# Antibody Fv variants against TIM14

The target was mitochondrial import inner membrane translocase subunit TIM14: MMMKPSSGSGKWIQGGFQAKMDRKEAAQILGLRESSVTRNRIKEAHRRMMIANHPDRGGSPYLASKINEAKDLLDRNTSR

Starting Fv, with heavy chain (HC) and light chain (LC) each numbered sequentially: VH: QVQLVESGGGLVKPGGSLRLSCVSSGFTSSAALMSWVRQAPGGGLEWVANILPNGAFPYYVDSVKGRFTSSRDNTKNSLFLQLNSLRAEDTGIYYCTRVISSRLNWGQGTLVTVSS VL: DVVLTQSPLSLPVILGQPASISCRSSQSLLYSGRFDYLNWFQQRPGQSPRRLIYKHSDRASGVPERFSGSGSGTDFTLEISRVEAEDVGIYYCMQNLEAQETFGQGTKVEIK

Predicted starting complex, target first:
């Protein structure tokens, strides 16, 4: 079941990530509900993802960059 | 002692479906990146799917997109792979794996045979 | 897709002697000028694979020192300094630079 990006023209990139990440995808990557995103929850989720997939410890640096991108996007759009 | 036990493999005709399960113990499932990897009869290995911690974002190799769906239930330490529209080239041993930090573990595998 | 090509595909070895396996990548596996994201796996007969090496040269926990990885960019080598009977099996290289991981075809190691 391939998920089409809500904001794009339907272009898919490696692993099913959208060419331009949106807030919905960023929340999905961090395992957060869009309605319950807070700075503390972003920080906690990001830490869990990096422990599971840290590039210095054998994880994928591409996946790590997507996890970091998701954190940065949600941080910019979250005041609390 | 980490354990991963796959089940649900079997013989199925092309176009059929199977549901694979992987039950884990000895670690906190929600903290791990989980994956499915398959091994063809000739020995070739192919990464099939990754499931991020919390089960929130599965992603797949191109050859199975739209046909396979992976999910997990962290309260039951279970990972699932729904195999739909199966083809002969999907035949193989399906392993689940887990990664936390540098620790990578594999289950024993479950055999899927797609044959008419 | 990143294609990994192993050489040789079949490697008869002599107990106590060194052995090596090559892996060539269709594109550089170097990330940020620092590390190559090439892994080596061992699959003994009747067993699931296990990781020997990650980040091209880091040994995974519990892996004997006789296993070492080297190389950079597109060319990588797994070396066994002194082959033991338990080293029989199939060895795979694998890249995880990208989210879509890919494996080499495997090298079957067996005692002469």

Every structure and outcome here is a model-based prediction, and none has been tested by experiment.

## The heavy-chain loops

The first mutant carried HC S101→G in CDR-H3, where the serine made a backbone hydrogen bond to target I51. When it was introduced, binding was predicted to improve, and the mutant became the reference, the design on which further substitutions were made. Glycine kept the I51 bond and added one to the backbone of target A52. Its flexibility probably let the loop settle against the end of this helix.

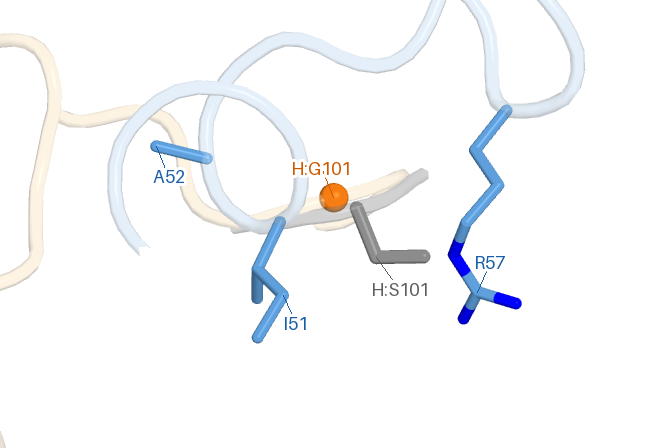
HC S101→G is shown near target I51, A52 and R57, with the old side chain gray, the new one orange and target residues blue. These views use one predicted model apiece and draw its polar contacts as dashes; the text counts only contacts that most of the models share.

HC L33→D, in CDR-H1, replaced a leucine that packed against target L63. The computed verdict was a probable impairment, and the reference stood. Aspartate formed a hydrogen bond to target N53 but gave up L63. That bond apparently could not repay the lost hydrophobic contact and the cost of partly burying a charge.

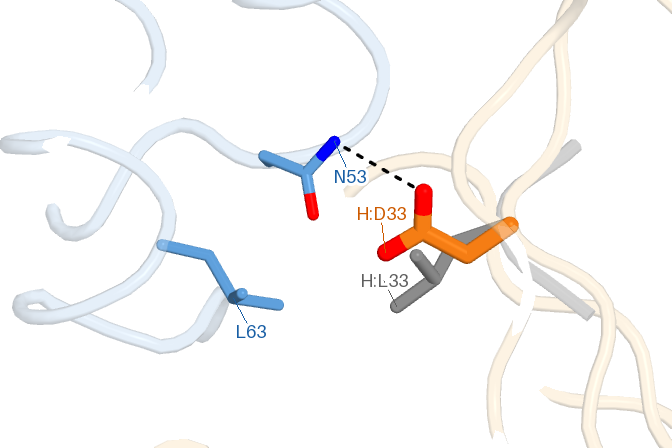
HC L33→D is shown with target N53 and L63.

HC L52→F enlarged a CDR-H2 residue resting on target I29 and L63. With it, predicted affinity fell, and leucine stayed. The ring kept L63 but traded I29 for target F17, while HC F57 lost F17 and HC G101 lost its bond to A52. The bulkier side chain seemed to displace its neighbors.

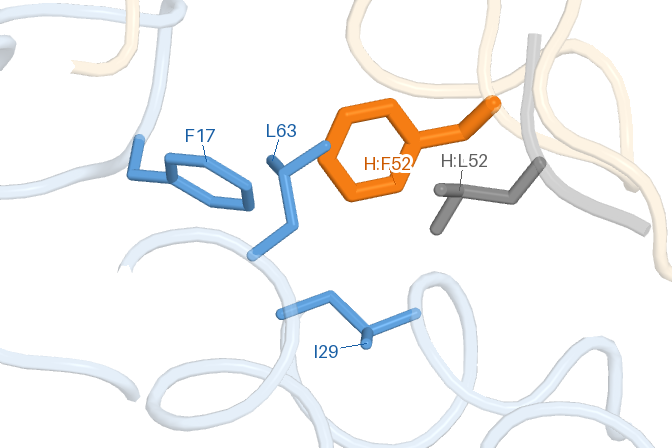
HC L52→F is shown with target F17, I29 and L63.

## CDR-L3 and CDR-H2

LC Q100→Y altered a CDR-L3 glutamine that lay against target Q14. Once it was made, the binder was predicted to bind about equally well, so the reference was unchanged. Tyrosine found no stable partner, which suggested that the Q14 contact had been worth little.

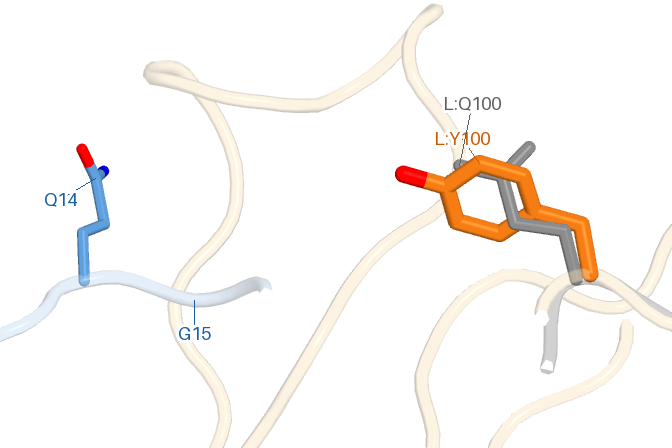
LC Q100→Y is shown with target Q14 and G15.

The next mutant combined HC Y59→K in CDR-H2 with LC L97→I in CDR-L3. The tyrosine had packed against target G15, F17 and L63, and the leucine had a backbone hydrogen bond to target Y62. When the pair was introduced, modelled binding weakened, and neither was kept. The binder shifted, with lysine only grazing target G16 and isoleucine losing the Y62 bond. A charged chain was a plausible misfit beside F17 and L63, but the two effects could not be separated.

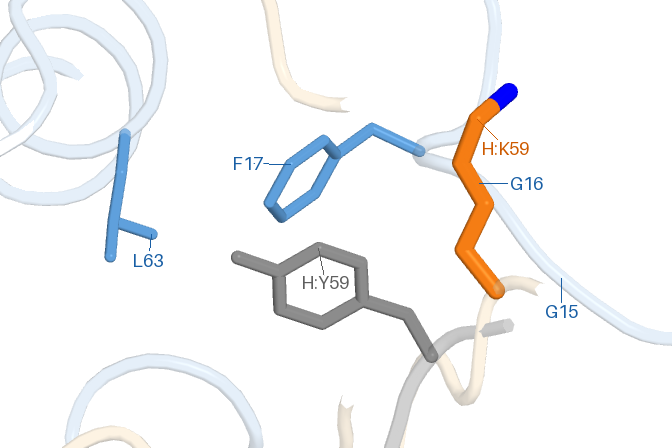
HC Y59→K is shown with target G15, G16, F17 and L63.

HC P53→N replaced a CDR-H2 proline seated on target M49 and A52. The prediction was a probable impairment, and proline was retained. Asparagine hardly reached M49, and HC Y59 came away from target F17 and L63. Proline likely supplied both a nonpolar surface for the helix and rigidity that positioned the rest of the loop.

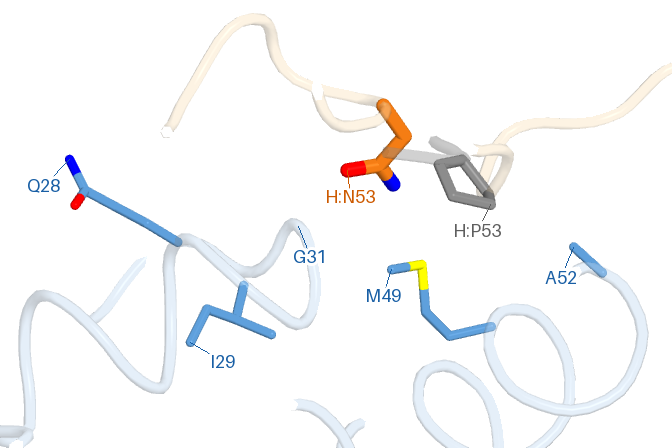
HC P53→N is shown with target Q28, I29, G31, M49 and A52.

LC L97→W revisited the residue whose backbone bonded to target Y62. With it, computed affinity stayed about where it was, and the reference remained. The bond survived, and LC F35 gained contact with target D56. An interaction made through the main chain may explain why so large a side chain mattered so little.

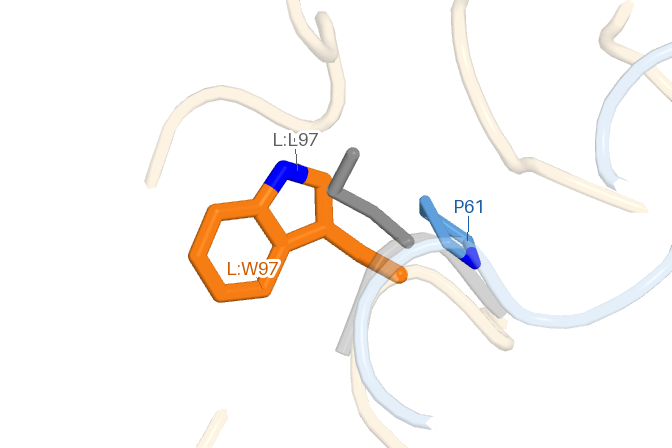
LC L97→W is shown with target P61.

LC N96→S shortened a CDR-L3 residue that hydrogen-bonded to the backbone of target G58 and, through its own backbone, to target S60. Once it was made, the binder was predicted to bind far worse, and it was dropped. Serine lost both bonds and only brushed target S60 and P61. This glycine-rich target loop offers mostly backbone groups, and asparagine probably had the reach and geometry to engage them.

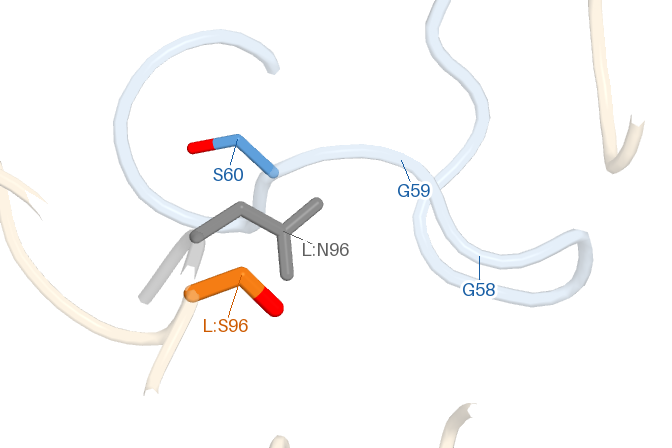
LC N96→S is shown with target G58, G59 and S60.

HC N54→Q lengthened a CDR-H2 residue in faint contact with target G31, R48 and M49. When it was introduced, binding was expected to weaken, so asparagine stayed. Glutamine packed against G31, but the binder moved. Despite new contacts elsewhere, HC Y59 lost target L63 and HC G101 lost its bond to I51. The extra length seemed to be accommodated at the expense of more useful interactions.

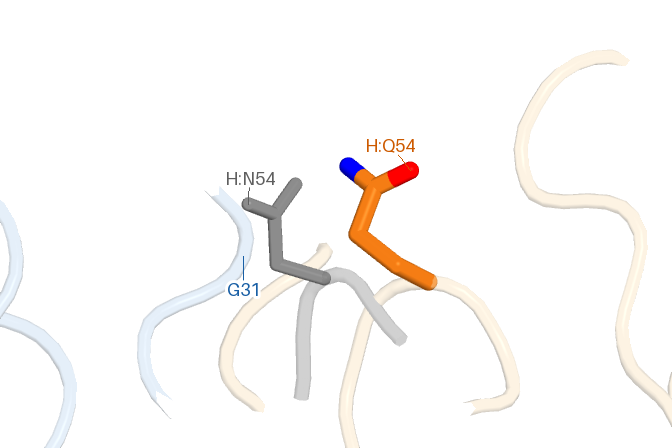
HC N54→Q is shown with target G31, the old binder laid onto the new pose.

## Positions around the target's D56–G58 loop and F17

LC Y54→W changed a framework tyrosine that packed against target R57 and G58. The modelled result was a probable large impairment, and it was not adopted. Tryptophan touched the same two residues, although HC S102 lost R57. The larger ring may have crowded the site, but the contacts did not explain so large a penalty.

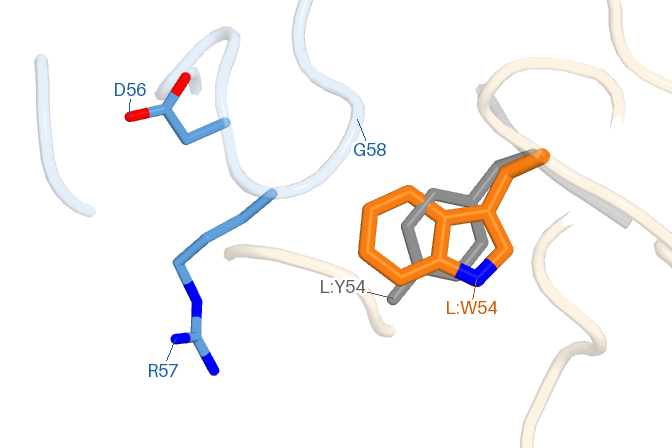
LC Y54→W is shown with target D56, R57 and G58.

HC Y59→F was paired with LC F35→Y in CDR-L1. The tyrosine had rested on target G15, F17 and L63, while the phenylalanine skimmed target D56. With both, predicted affinity was essentially unchanged, and neither was carried forward. HC F59 kept F17 and L63 but not G15, and LC Y35 packed against D56. Unless opposing effects cancelled, the ring at HC 59 mattered more than its hydroxyl.

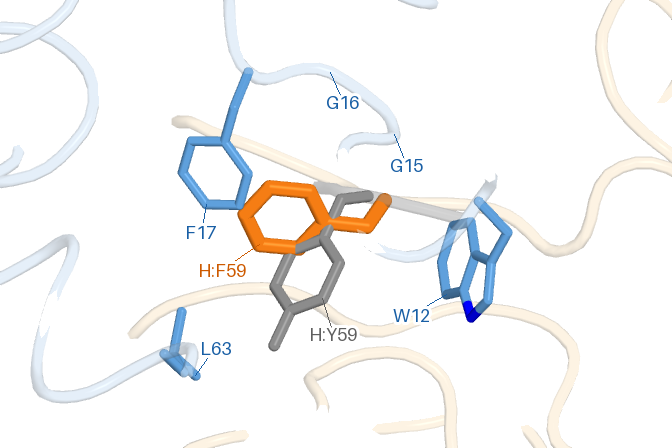
HC Y59→F is shown with target W12, G15, G16, F17 and L63.

## Heavy-chain positions around target R48–A52 and L63

HC I100→Y replaced a CDR-H3 isoleucine that scarcely reached target I51 and A52. Once it was made, the binder was predicted to bind better, and this mutant became the reference. Tyrosine packed against both residues, and HC L52 gained target M49. The ring probably filled space over a nonpolar stretch of helix that isoleucine had left uncovered.

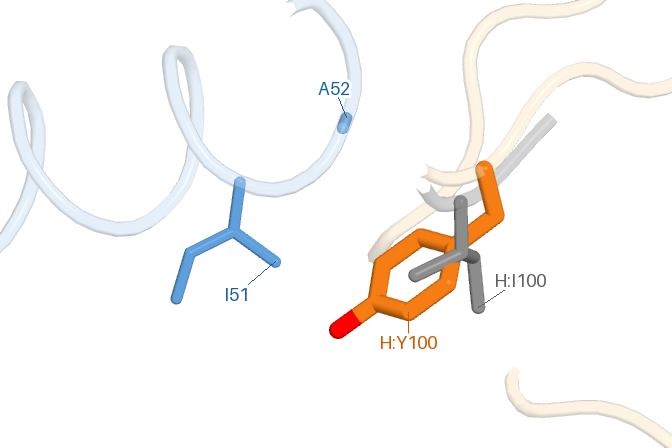
HC I100→Y is shown with target I51 and A52.

HC A31→F in CDR-H1 came together with HC F57→V in CDR-H2. The alanine had lightly touched target A52, and the phenylalanine had lightly touched target I13, G15 and G16. When both were introduced, computed binding weakened greatly, and the reference stood. HC F31 packed against target R48, but V57 had no lasting contact, the binder shifted, and HC L52 lost target I29. Added bulk at one site, lost bulk at the other, or both could have been responsible.

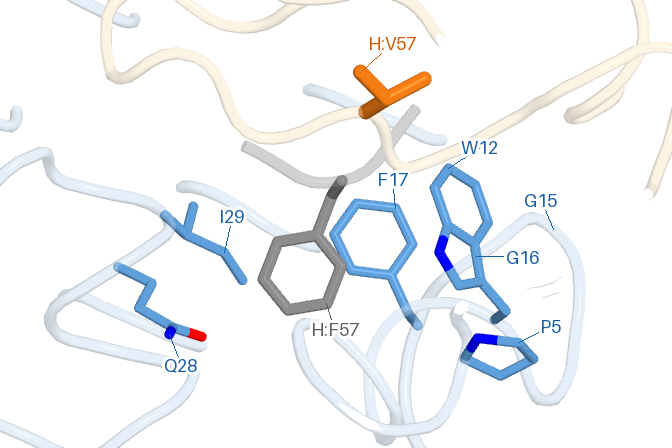
HC F57→V is shown with target P5, W12, G15, G16, F17, Q28 and I29.

HC L33→D was then made in the reference containing HC Y100, where the leucine still packed against target L63. The prediction was a probable large impairment, and leucine again stayed. This time aspartate made no bond to target N53, only grazed L63, and the binder shifted. Both backgrounds thus suggested that a charge was a poor replacement for nonpolar packing here.

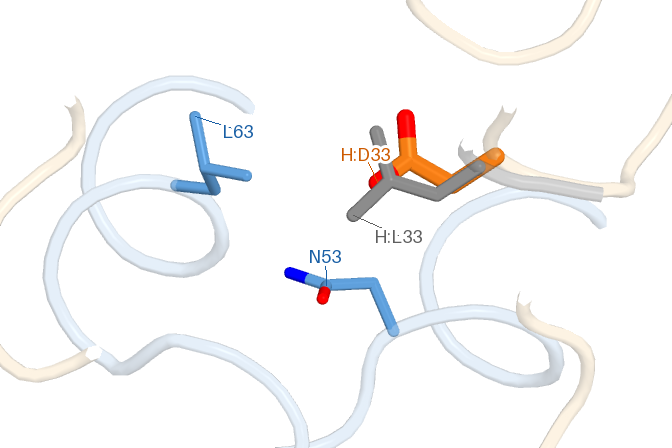
HC L33→D is shown in this background with target N53 and L63.

## The target's N-terminal segment and S60

HC P58→A in CDR-H2 was combined with LC E101→F in CDR-L3. The proline had made slight contact with target G15 and G16, and the glutamate with target S60. With the pair, predicted affinity rose, and both entered the reference. Alanine packed against target I13 and formed a backbone hydrogen bond with G16, while phenylalanine packed against S60. Replacing proline frees a backbone NH, which may have helped the loop pair with this extended segment, and the ring offered S60 a broad uncharged surface. Neither was tested alone, so the credit belonged to the pair.

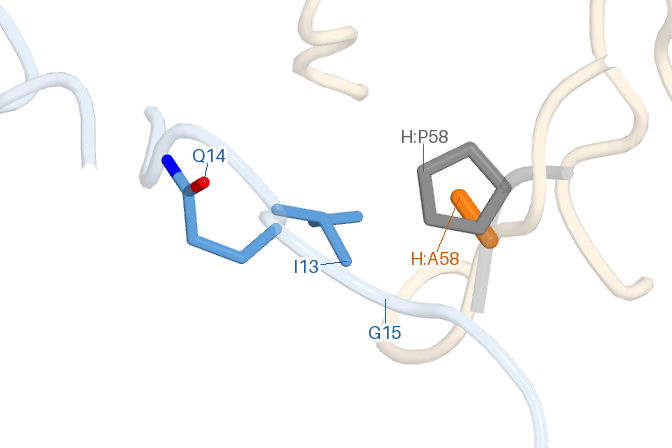
HC P58→A is shown with target I13, Q14 and G15.

HC F57→L reduced a CDR-H2 ring that by then packed against target G16, F17, E25, Q28 and I29. Once it was made, the binder was expected to bind worse, and phenylalanine was kept. Leucine held F17, Q28 and I29 but lost G16 and E25, and HC S102 lost target R57. The ring's breadth probably helped it span the target's loop and helix.

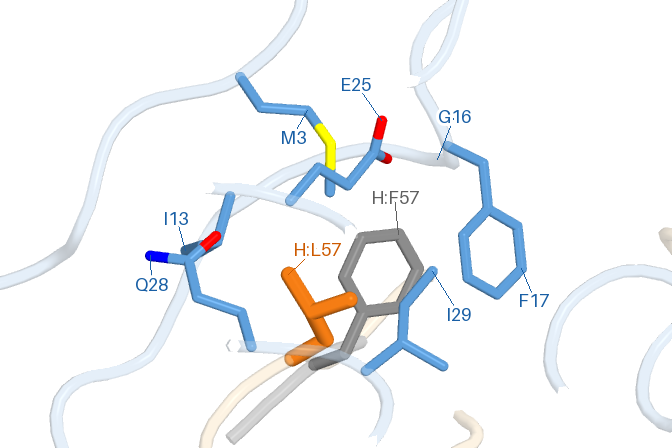
HC F57→L is shown with target M3, I13, G16, F17, E25, Q28 and I29.

## What TIM14 wants from a binder

The best design carried HC P58→A, I100→Y and S101→G with LC E101→F. It was predicted to bind far better than the starting Fv, with a confidently modelled interface.

Its sequence was: VH: QVQLVESGGGLVKPGGSLRLSCVSSGFTSSAALMSWVRQAPGGGLEWVANILPNGAFAYYVDSVKGRFTSSRDNTKNSLFLQLNSLRAEDTGIYYCTRVYGSRLNWGQGTLVTVSS VL: DVVLTQSPLSLPVILGQPASISCRSSQSLLYSGRFDYLNWFQQRPGQSPRRLIYKHSDRASGVPERFSGSGSGTDFTLEISRVEAEDVGIYYCMQNLEAQFTFGQGTKVEIK

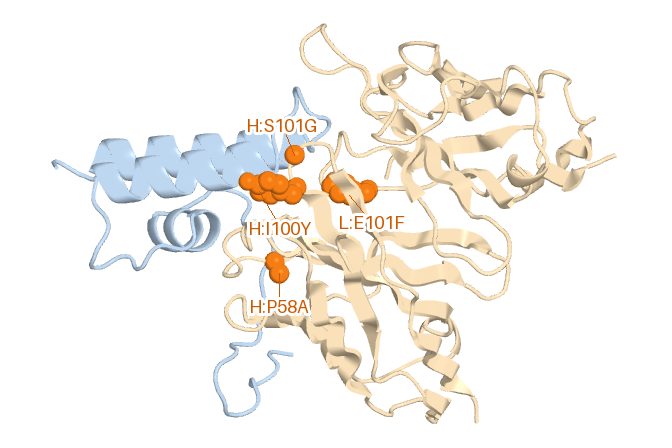
The whole final complex is shown with the target pale blue, the binder pale orange and side chains that differ from the start as orange spheres.

On the nonpolar surface formed by target F17, I29, M49 and L63, the predictions favored closely fitted hydrophobic residues: leucine at HC 33 and 52, proline at HC 53, phenylalanine at HC 57 and an aromatic ring at HC 59. At target I51 and A52, they favored tyrosine at HC 100 for packing and glycine at HC 101 for backbone bonding.

Along target P55–S60, the modelled interface relied on hydrogen bonds to the target backbone from LC Y37, K55 and N96, with LC Y54 against R57 and G58 and a salt bridge from LC R34 to D56. LC N96 and Y54 were especially sensitive to the replacements tried. HC A58 and LC F101 were favored as a pair. The final model also laid target S9–Q14, notably W12, against the HC framework, although no substitution probed those framework residues.

The predictions argued against a negative charge at HC 33, a polar replacement at HC 53, a shorter side chain at LC 96, a smaller one at HC 57, and extra bulk at HC 52, HC 54 or LC 54. Large aromatics at LC 97 and 100 brought no predicted gain. Added size was best spent where a nonpolar patch lay just out of reach and neighboring contacts could stay in place.